User: The target is an anti-sigma factor antagonist from Cytophagales: MVEISTKEEADYCLIEVNGEVDASSSIELDDAIKAALEKKLNLLIDLQKLDYISSAGLGVFISYLEEFKENERKMILFGLQPKVREVFEILGLQHIIKMVDTKSEGIDAV

My starting design is an 87-residue minibinder: MEEYSPILLESLEEIFAFRKITSSEGREKFRRYIDELFRLFDRILDIALKVKDNGDESAEEEVNRLFEELKKEHEEFIKEVKKEERQ

Predicted starting complex, target first:
């Protein structure tokens, strides 16, 4: 089960992810990221409360990398818990996804 | 585990590229392949995290077997996708 909330700010969109992202709940994450991209906003994704992510959830982030780059917009993740960060690092995602520790670091990178 | 990550990333990217361009009918035709690929992926990731923590050699053999199964399922998926594109 996942709760996803979206806040539109002046310079960026903030998506907060609470819970677990699996194959079924990844659809909600995909919808939120798509909406931000359609508004041509830079995107911060708050993962401080993300407890689990499956390959389907990881794929959602990966699938948007080229599109954000082509639209000259940034997608920045922050607040990964240690266990979830290990999943990203096993796949080498830290080399292709912008990941920072805190929201303020994410805002500075926008 | 580093030797697996480029292949795992490529497989994941192709599954999601397929999902983005395919009609809901097309996704349903390939649902079995997609479900199996994600299941294998998640199993591999779970075991890889345990091997990183513990260095369990029996888990490493299971990872290798699952990785070979994933490659086989991925190749079948790509073959079916290419067959649909020609139609």
């Amino acid at each position: 089960m996942v709760e996803i909330s979206t806040k539109e700010e002046a310079d960026y969109c903030l998506i907060e992810v609470n819970g677990e992202v699996d194959a079924s709940s990844s659809i909600e994450l995909d919808d939120a990221i798509k909406a931000a991209l359609e508004k041509k906003l830079n995107l911060l994704i708050d993962l401080q409360k993300l407890d689990y992510i499956s390959s389907a959830g990881l794929g959602v982030f990966i699938s948007y990398l080229e599109e954000f780059k082509e639209n000259e917009r940034k997608m920045i993740l922050f607040g990964l818990q240690p266990k979830v960060r290990e999943v990203f690092e096993i796949l080498g995602l830290q080399h292709i996804i912008k990941m920072v520790d805190t929201k303020s670091e994410g805002i500075d990178a926008v | 585990m580093e030797e697996y990550s480029p292949i795992l990333l490529e497989s994941l990217e192709e599954i999601f590229a397929f999902r983005k361009i395919t009609s809901s009918e097309g996704r349903e035709k390939f649902r079995r392949y997609i479900d199996e690929l994600f299941r294998l992926f998640d199993r591999i990731l779970d075991i890889a995290l345990k091997v990183k923590d513990n260095g369990d050699e029996s888990a490493e053999e299971e990872v290798n077997r699952l990785f070979e199964e994933l490659k086989k399922e991925h190749e079948e998926f790509i073959k079916e996708v290419k067959k649909e594109e020609r139609q």

Where do they meet?

Expert: Binder helix 1 lays L12 and F16 over the target helix spanning S55 to S63, while its S5, L8 and L9 gather at target L91. On binder helix 2, D42 hydrogen-bonds to target S55, F38 covers target S55 and A56, and L49 rests against target E86 and I90. All structures and binding outcomes here are computed, with none measured.

User: State how changing the binder's F to M at position 16 and D to R at position 53 alters the interaction. F16 touches target A56, G59, V60 and S63, and D53 sits near target E86.

Expert: The predicted interaction is greatly enhanced, and this variant becomes the current lead. M16 keeps those contacts except A56, and R53 forms a salt bridge with target E86. Turning repulsion into attraction is a likely reason, though neither substitution is tested alone.

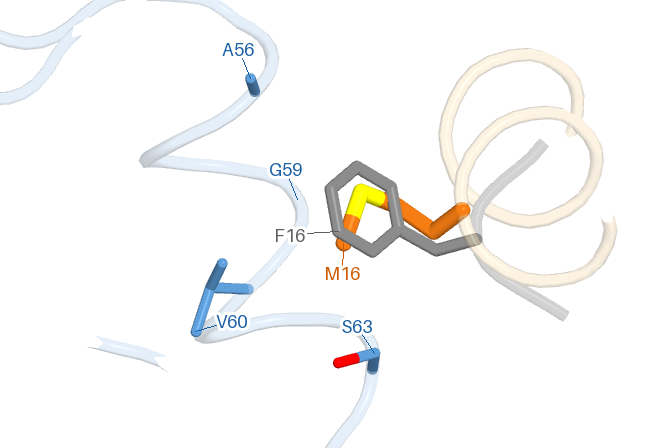
F to M at position 16, with the old side chain gray, the new one orange, and target A56, G59, V60 and S63 blue. Each close-up shows one of several predicted models, with close polar atoms joined by dashes; only those that persist from model to model count as bonds in the text.

User: Does K to H at position 20, with F to Y at position 38, weaken predicted binding? In the current lead, K20 grazes target E67, and F38 covers target S55 and A56, with a backbone hydrogen bond to S55.

Expert: Yes, the prediction is weaker. H20 hydrogen-bonds to target D30 and meets Y64, while Y38 keeps its packing but loses the backbone bond. Binder S5 also loses backbone bonds to target L91 and G92. The losses may together outweigh the gains.

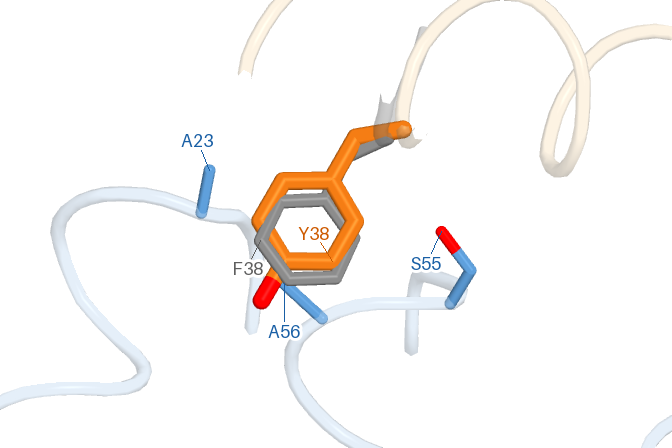
F to Y at position 38, beside target A23, S55 and A56.

User: Give a verdict on D to T at position 35 and L to V at position 49: tighter, looser or the same? D35 skims target A23, and L49 touches target E86 and I90.

Expert: Looser, as modelled. T35 has no stable contact, and V49 touches target V87 instead. Valine may be too short to cover the surface that leucine reaches.

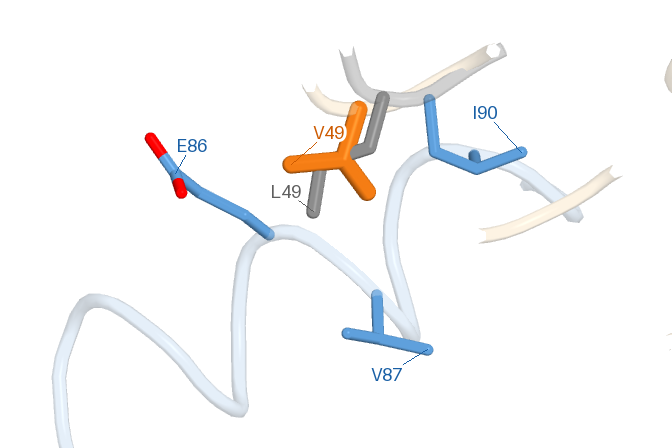
L to V at position 49, near target E86, V87 and I90.

User: My colleague expects that L to I at position 8 with L to M at position 12 binds more poorly than the current lead. Is that true? L8 touches target L91, and L12 touches target S55, L58, G59 and I62.

Expert: Yes, the prediction agrees. I8 still meets target L91, but M12 loses G59, and binder L9 moves off target I62. Both substitutions stay hydrophobic, so shape is the likelier issue.

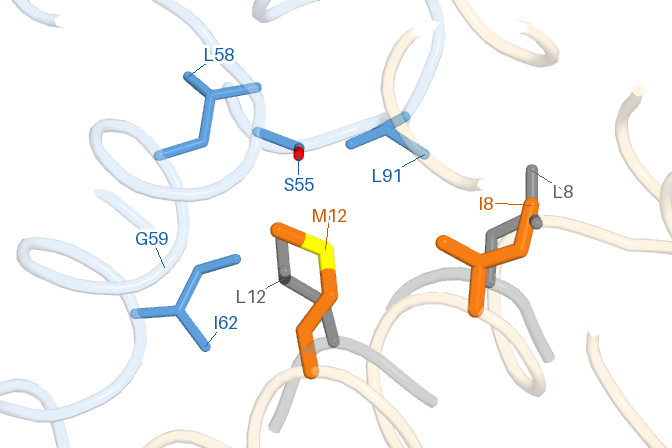
L to I at position 8 and L to M at position 12, with target S55, L58, G59, I62 and L91.

User: How does L to M at position 12 alter the interaction when paired instead with S to V at position 5? S5 hydrogen-bonds to the backbone of target L91 and G92.

Expert: The computed interaction is about unaltered, so the current lead stays. V5 rests on target L91, and M12 trades G59 for L91. Added nonpolar contact may offset the lost hydrogen bonds.

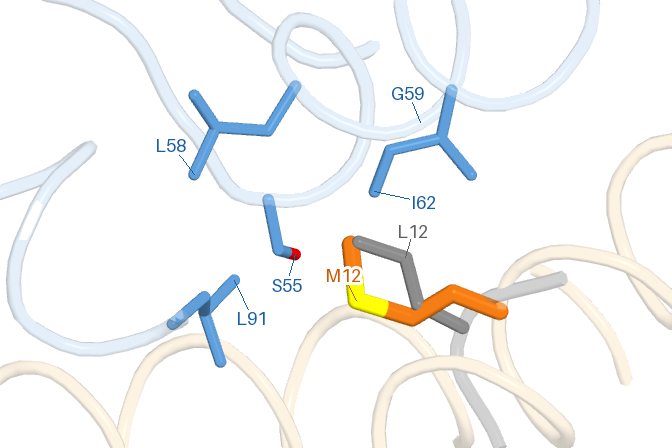
L to M at position 12, among target S55, L58, G59, I62 and L91.

User: Do L to A at position 12 and D to E at position 35 weaken modelled binding? L12 lies along the target helix around G59, and D35 brushes target A23.

Expert: Yes, predicted binding falls sharply. The binder shifts, putting A12 against target I62 and S63, E35 against A23, and binder I15 over target G59 and V60. It probably rearranges to fill the space leucine leaves.

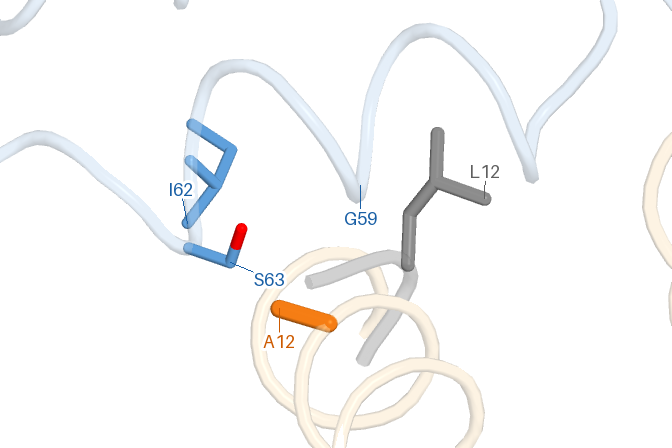
L to A at position 12, with the old binder overlaid on the new pose, near target G59, I62 and S63.

User: Tighter, looser or the same for D to T at position 42 and L to F at position 49? D42 touches target S54 and hydrogen-bonds to the side chain and backbone of S55. L49 meets target E86 and I90.

Expert: Much looser in the prediction, with no reliable placement from which to read contacts. Aspartate suits the exposed backbone amides at a helix's start, where target S55 sits, and threonine may not replace it. The bulky F49 could also interfere.

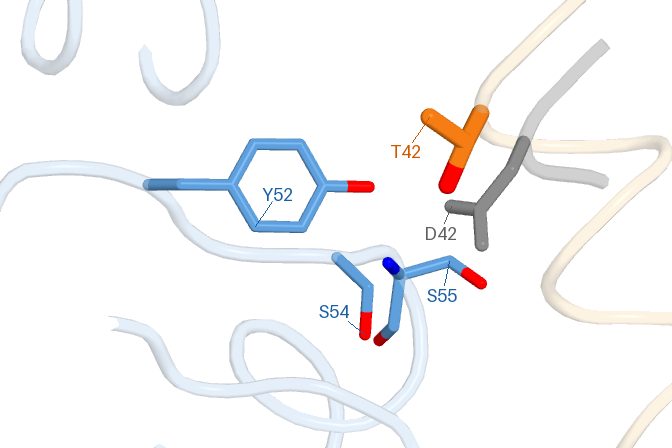
D to T at position 42, overlaid on the earlier pose, beside target Y52, S54 and S55.

User: My colleague expects poorer binding from E to L at position 13, F to Y at position 38, F to I at position 41 and E to A at position 84. Do you agree? E13 touches target I62, F38 target S55 and A56, and F41 target S55 and L91. E84, on helix 3, has no lasting contact.

Expert: Yes, modelled binding is poorer. L13 only grazes target I62 and I41 loses L91, while Y38 keeps its contacts and A84 gains none. Thinner packing may explain it.

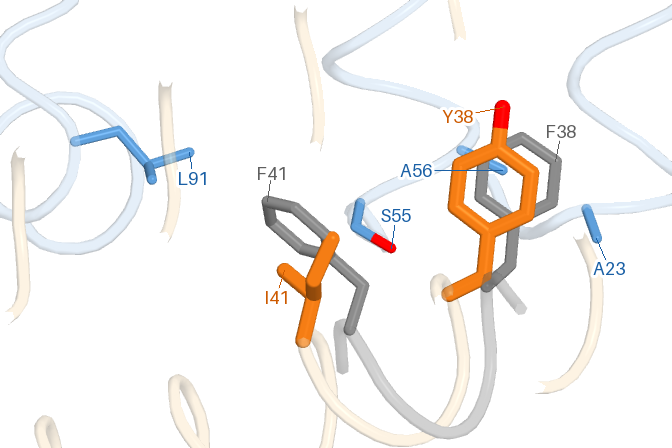
F to Y at position 38 and F to I at position 41, with target A23, S55, A56 and L91.

User: State the effect of D to E at position 35 and K to E at position 52. D35 skims target A23, while K52 touches target I90 and forms a salt bridge with E89.

Expert: The predicted interaction is diminished. E35 finds no stable partner, and E52 keeps target I90 but loses the bridge. A negative charge near target E89 is probably unfavorable.

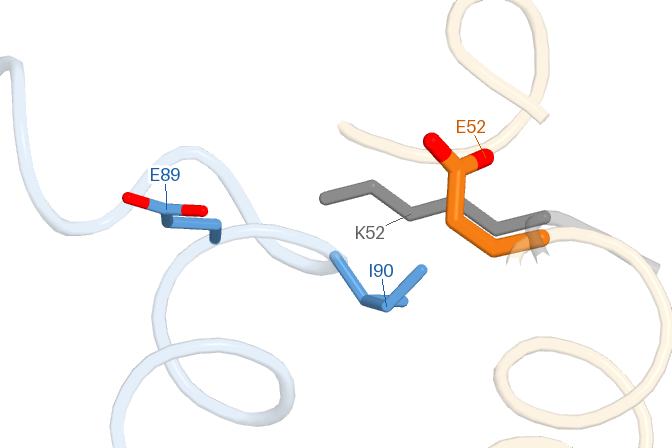
K to E at position 52, beside target E89 and I90.

User: Is computed binding weakened by L to V at position 9, K to H at position 20, L to I at position 45 and A to M at position 48? On the target, L9 touches I62 and I96, K20 grazes E67, L45 touches S55 and L91, and A48 touches I90.

Expert: No, it is predicted to strengthen, and this becomes the current lead. V9 keeps target I62, I45 keeps L91, and M48 keeps I90. H20 hydrogen-bonds to target D30 and S63 and leans on Y64. Those polar bonds and a larger side chain against I90 may help, but the credit cannot be divided, and H20 also appears in a variant predicted to be weaker.

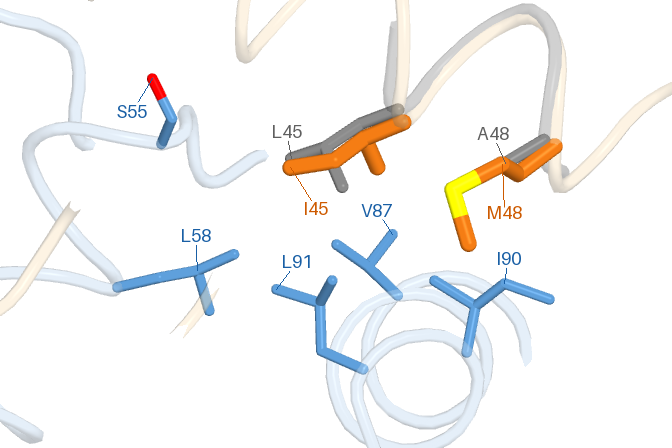
L to I at position 45 and A to M at position 48, with target S55, L58, V87, I90 and L91.

User: What is the verdict on L to A at position 8, R to K at position 19, F to L at position 38 and R to Y at position 53? On the target, L8 touches L91, R19 bonds to S26 and D30, F38 covers S55 and A56, and R53 pairs with E86.

Expert: Far looser, as computed, and the binder has no dependable pose. Shrinking hydrophobic side chains while replacing salt-bridging arginines plausibly removes too much at once.

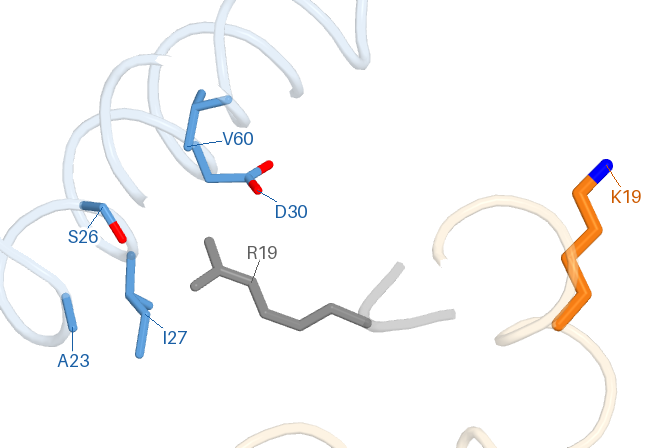
R to K at position 19, overlaid on the earlier pose, with target A23, S26, I27, D30 and V60.

User: My colleague suspects that predicted binding is weaker with V to L at position 9, F to N at position 41, D to E at position 42 and I to L at position 45. Is that so? V9 touches target I62, F41 and D42 both engage target S55, and I45 touches target L91.

Expert: Yes, predicted binding is far weaker, with a placement too uncertain to describe. Glutamate keeps the charge but may overshoot target S55, although the other substitutions could contribute.

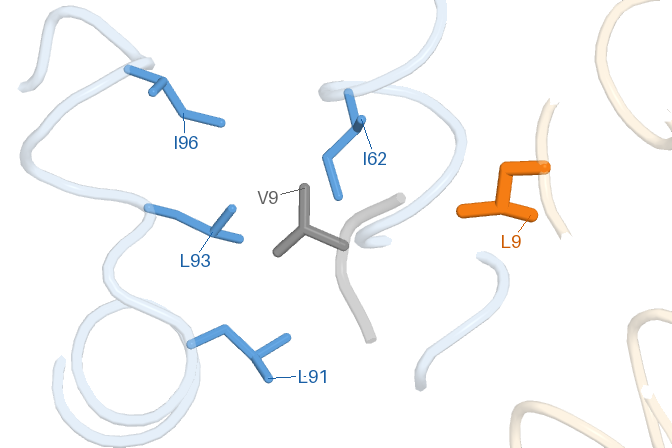
V to L at position 9, overlaid on the earlier pose, near target I62, L91, L93 and I96.

User: How do S to A at position 5 and F to Q at position 41 alter the interaction? S5 now touches target L91 and hydrogen-bonds to the backbone of I90. F41 rests on target S55.

Expert: The modelled interaction is enhanced, making this the current lead. A5 keeps target L91, and Q41 only brushes S55. Alanine's preference for helices may help, but the contacts do not explain the gain.

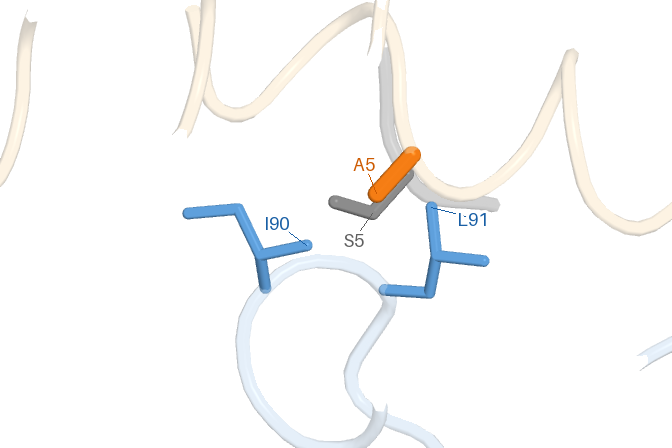
S to A at position 5, beside target I90 and L91.

User: Do E to Q at position 36 and R to N at position 86 weaken modelled binding? These sit on helices 2 and 3, without lasting target contact.

Expert: No, predicted binding looks unaffected, and the current lead stays. Neither new residue engages the target, which is probably why.

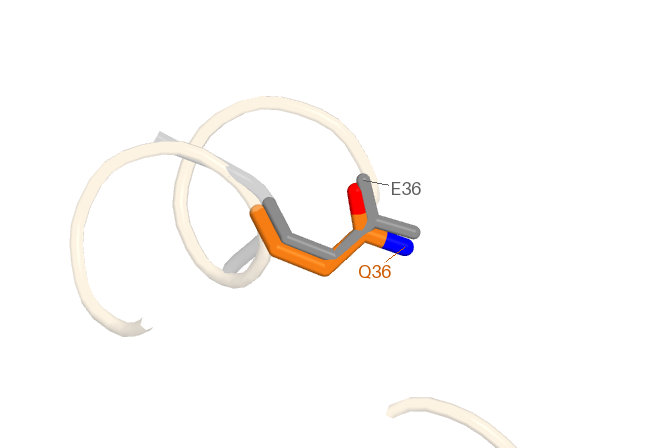
E to Q at position 36, with no target residue close enough to draw.

User: Tighter, looser or the same for V to L at position 9, M to L at position 16, L to I at position 49 and R to S at position 53? V9 touches target I62, M16 target G59, V60 and S63, and L49 target E86, V87 and I90. R53 pairs with target E86.

Expert: Looser, by prediction. L16 and I49 keep the same partners, L9 moves to target L91 and L93, and S53 hardly reaches E86. The lost salt bridge is a plausible contributor, as is binder L12 leaving target G59.

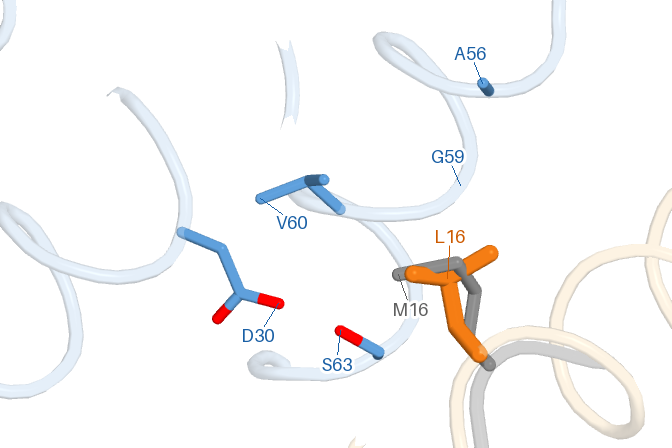
M to L at position 16, with target D30, A56, G59, V60 and S63.

User: Is E to H at position 13 with F to Y at position 38 predicted to bind more poorly, as my colleague believes? E13 touches target I62, and F38 covers target A23 and A56, with a backbone bond to S55.

Expert: No, computed binding is comparable, and the current lead stays. H13 keeps target I62, while Y38 lies against A23, S55 and A56 without the backbone bond. Retaining an aromatic ring may preserve enough packing here.

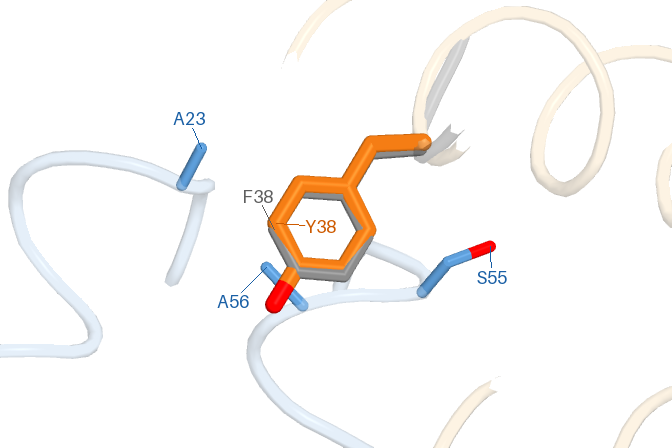
F to Y at position 38, against target A23, S55 and A56.

User: State the effect of L to A at position 12 with K to E at position 52. L12 now touches target S55 and G59, and K52 touches target I90.

Expert: The predicted interaction is greatly diminished. E52 keeps target I90, but the pose shifts and A12 again lands on I62 and S63. Both A12 variants move this way, suggesting that bulk opposite target G59, which has no side chain, holds the binder in register.

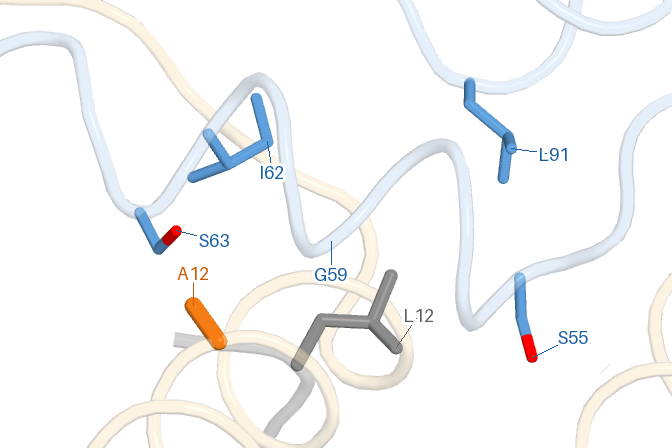
L to A at position 12, with the old binder overlaid on the new pose, near target S55, G59, I62, S63 and L91.

User: Do D to E at position 42 and I to V at position 45 weaken computed binding? D42 touches target S54 and hydrogen-bonds to S55, and I45 touches target L91.

Expert: Yes, severely in the prediction, which yields no trustworthy pose. Every variant replacing D42 behaves this way, so aspartate's exact reach probably matters, though it is never changed alone.

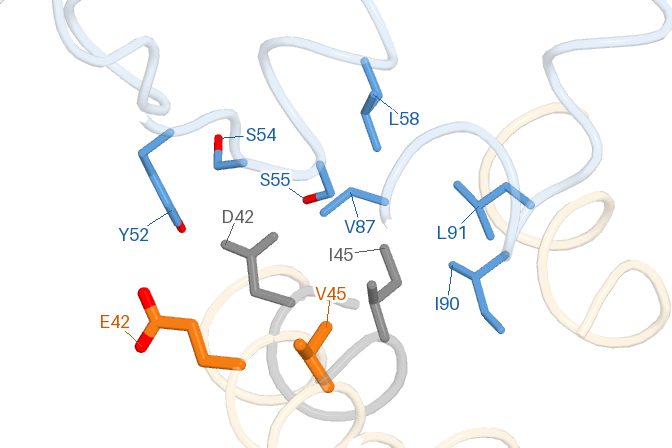
D to E at position 42 and I to V at position 45, overlaid on the earlier pose, with target residues including S54, S55 and L91.

User: Give a verdict on F to S at position 38, Q to N at position 41, L to I at position 49 and R to G at position 53. On the target, F38 covers A23 and A56, Q41 brushes S55, L49 meets E86, V87 and I90, and R53 pairs with E86.

Expert: Much looser, as modelled. S38 hydrogen-bonds to the backbone of target A56, and N41 to target S55. I49 keeps its partners, while G53 has none. The new bonds apparently cannot repay the lost aromatic packing and salt bridge.

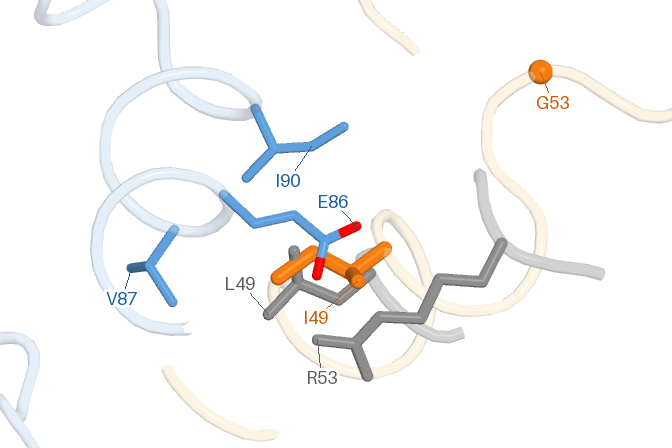
L to I at position 49 and R to G at position 53, beside target E86, V87 and I90.

User: Which design comes out best overall?

Expert: The current lead, predicted to bind far better than the start: MEEYAPILVESLEEIMAFRHITSSEGREKFRRYIDELFRLQDRIIDIMLKVKRNGDESAEEEVNRLFEELKKEHEEFIKEVKKEERQ

It carries M16 and R53, then V9, H20, I45 and M48, then A5 and Q41.

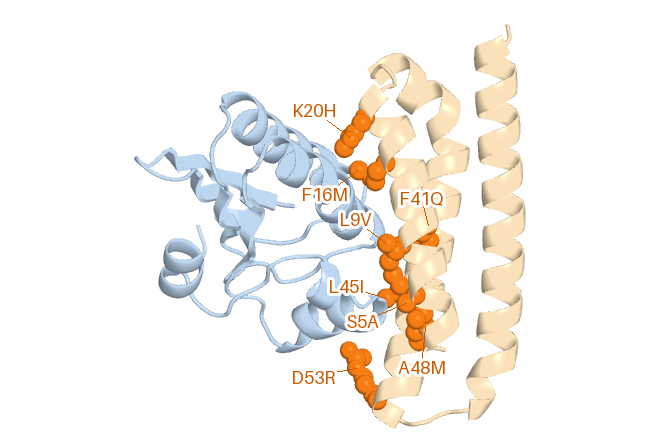
The final complex, with the target pale blue, the binder pale orange, and side chains that differ from the start as orange spheres.

User: What does this target want from a binder?

Expert: The predictions favor aspartate at binder position 42 to hydrogen-bond with target S55, leucine at 12 and methionine at 16 over target G59, and an aromatic ring at 38, preferably phenylalanine, against target A23 and A56. They favor nonpolar side chains at 5, 8, 45, 48 and 49 around target V87, I90 and L91, and at 9 against target I62. At the edges, they favor complementary polar groups: R19 and H20 toward target D30, and R53 toward target E86.

They disfavor replacing D42, even with glutamate, shrinking positions 12 or 38, giving up R53, and placing acidic residues at 52 or 53 near target E89 and E86. Because the substitutions come in groups, each preference remains an inference.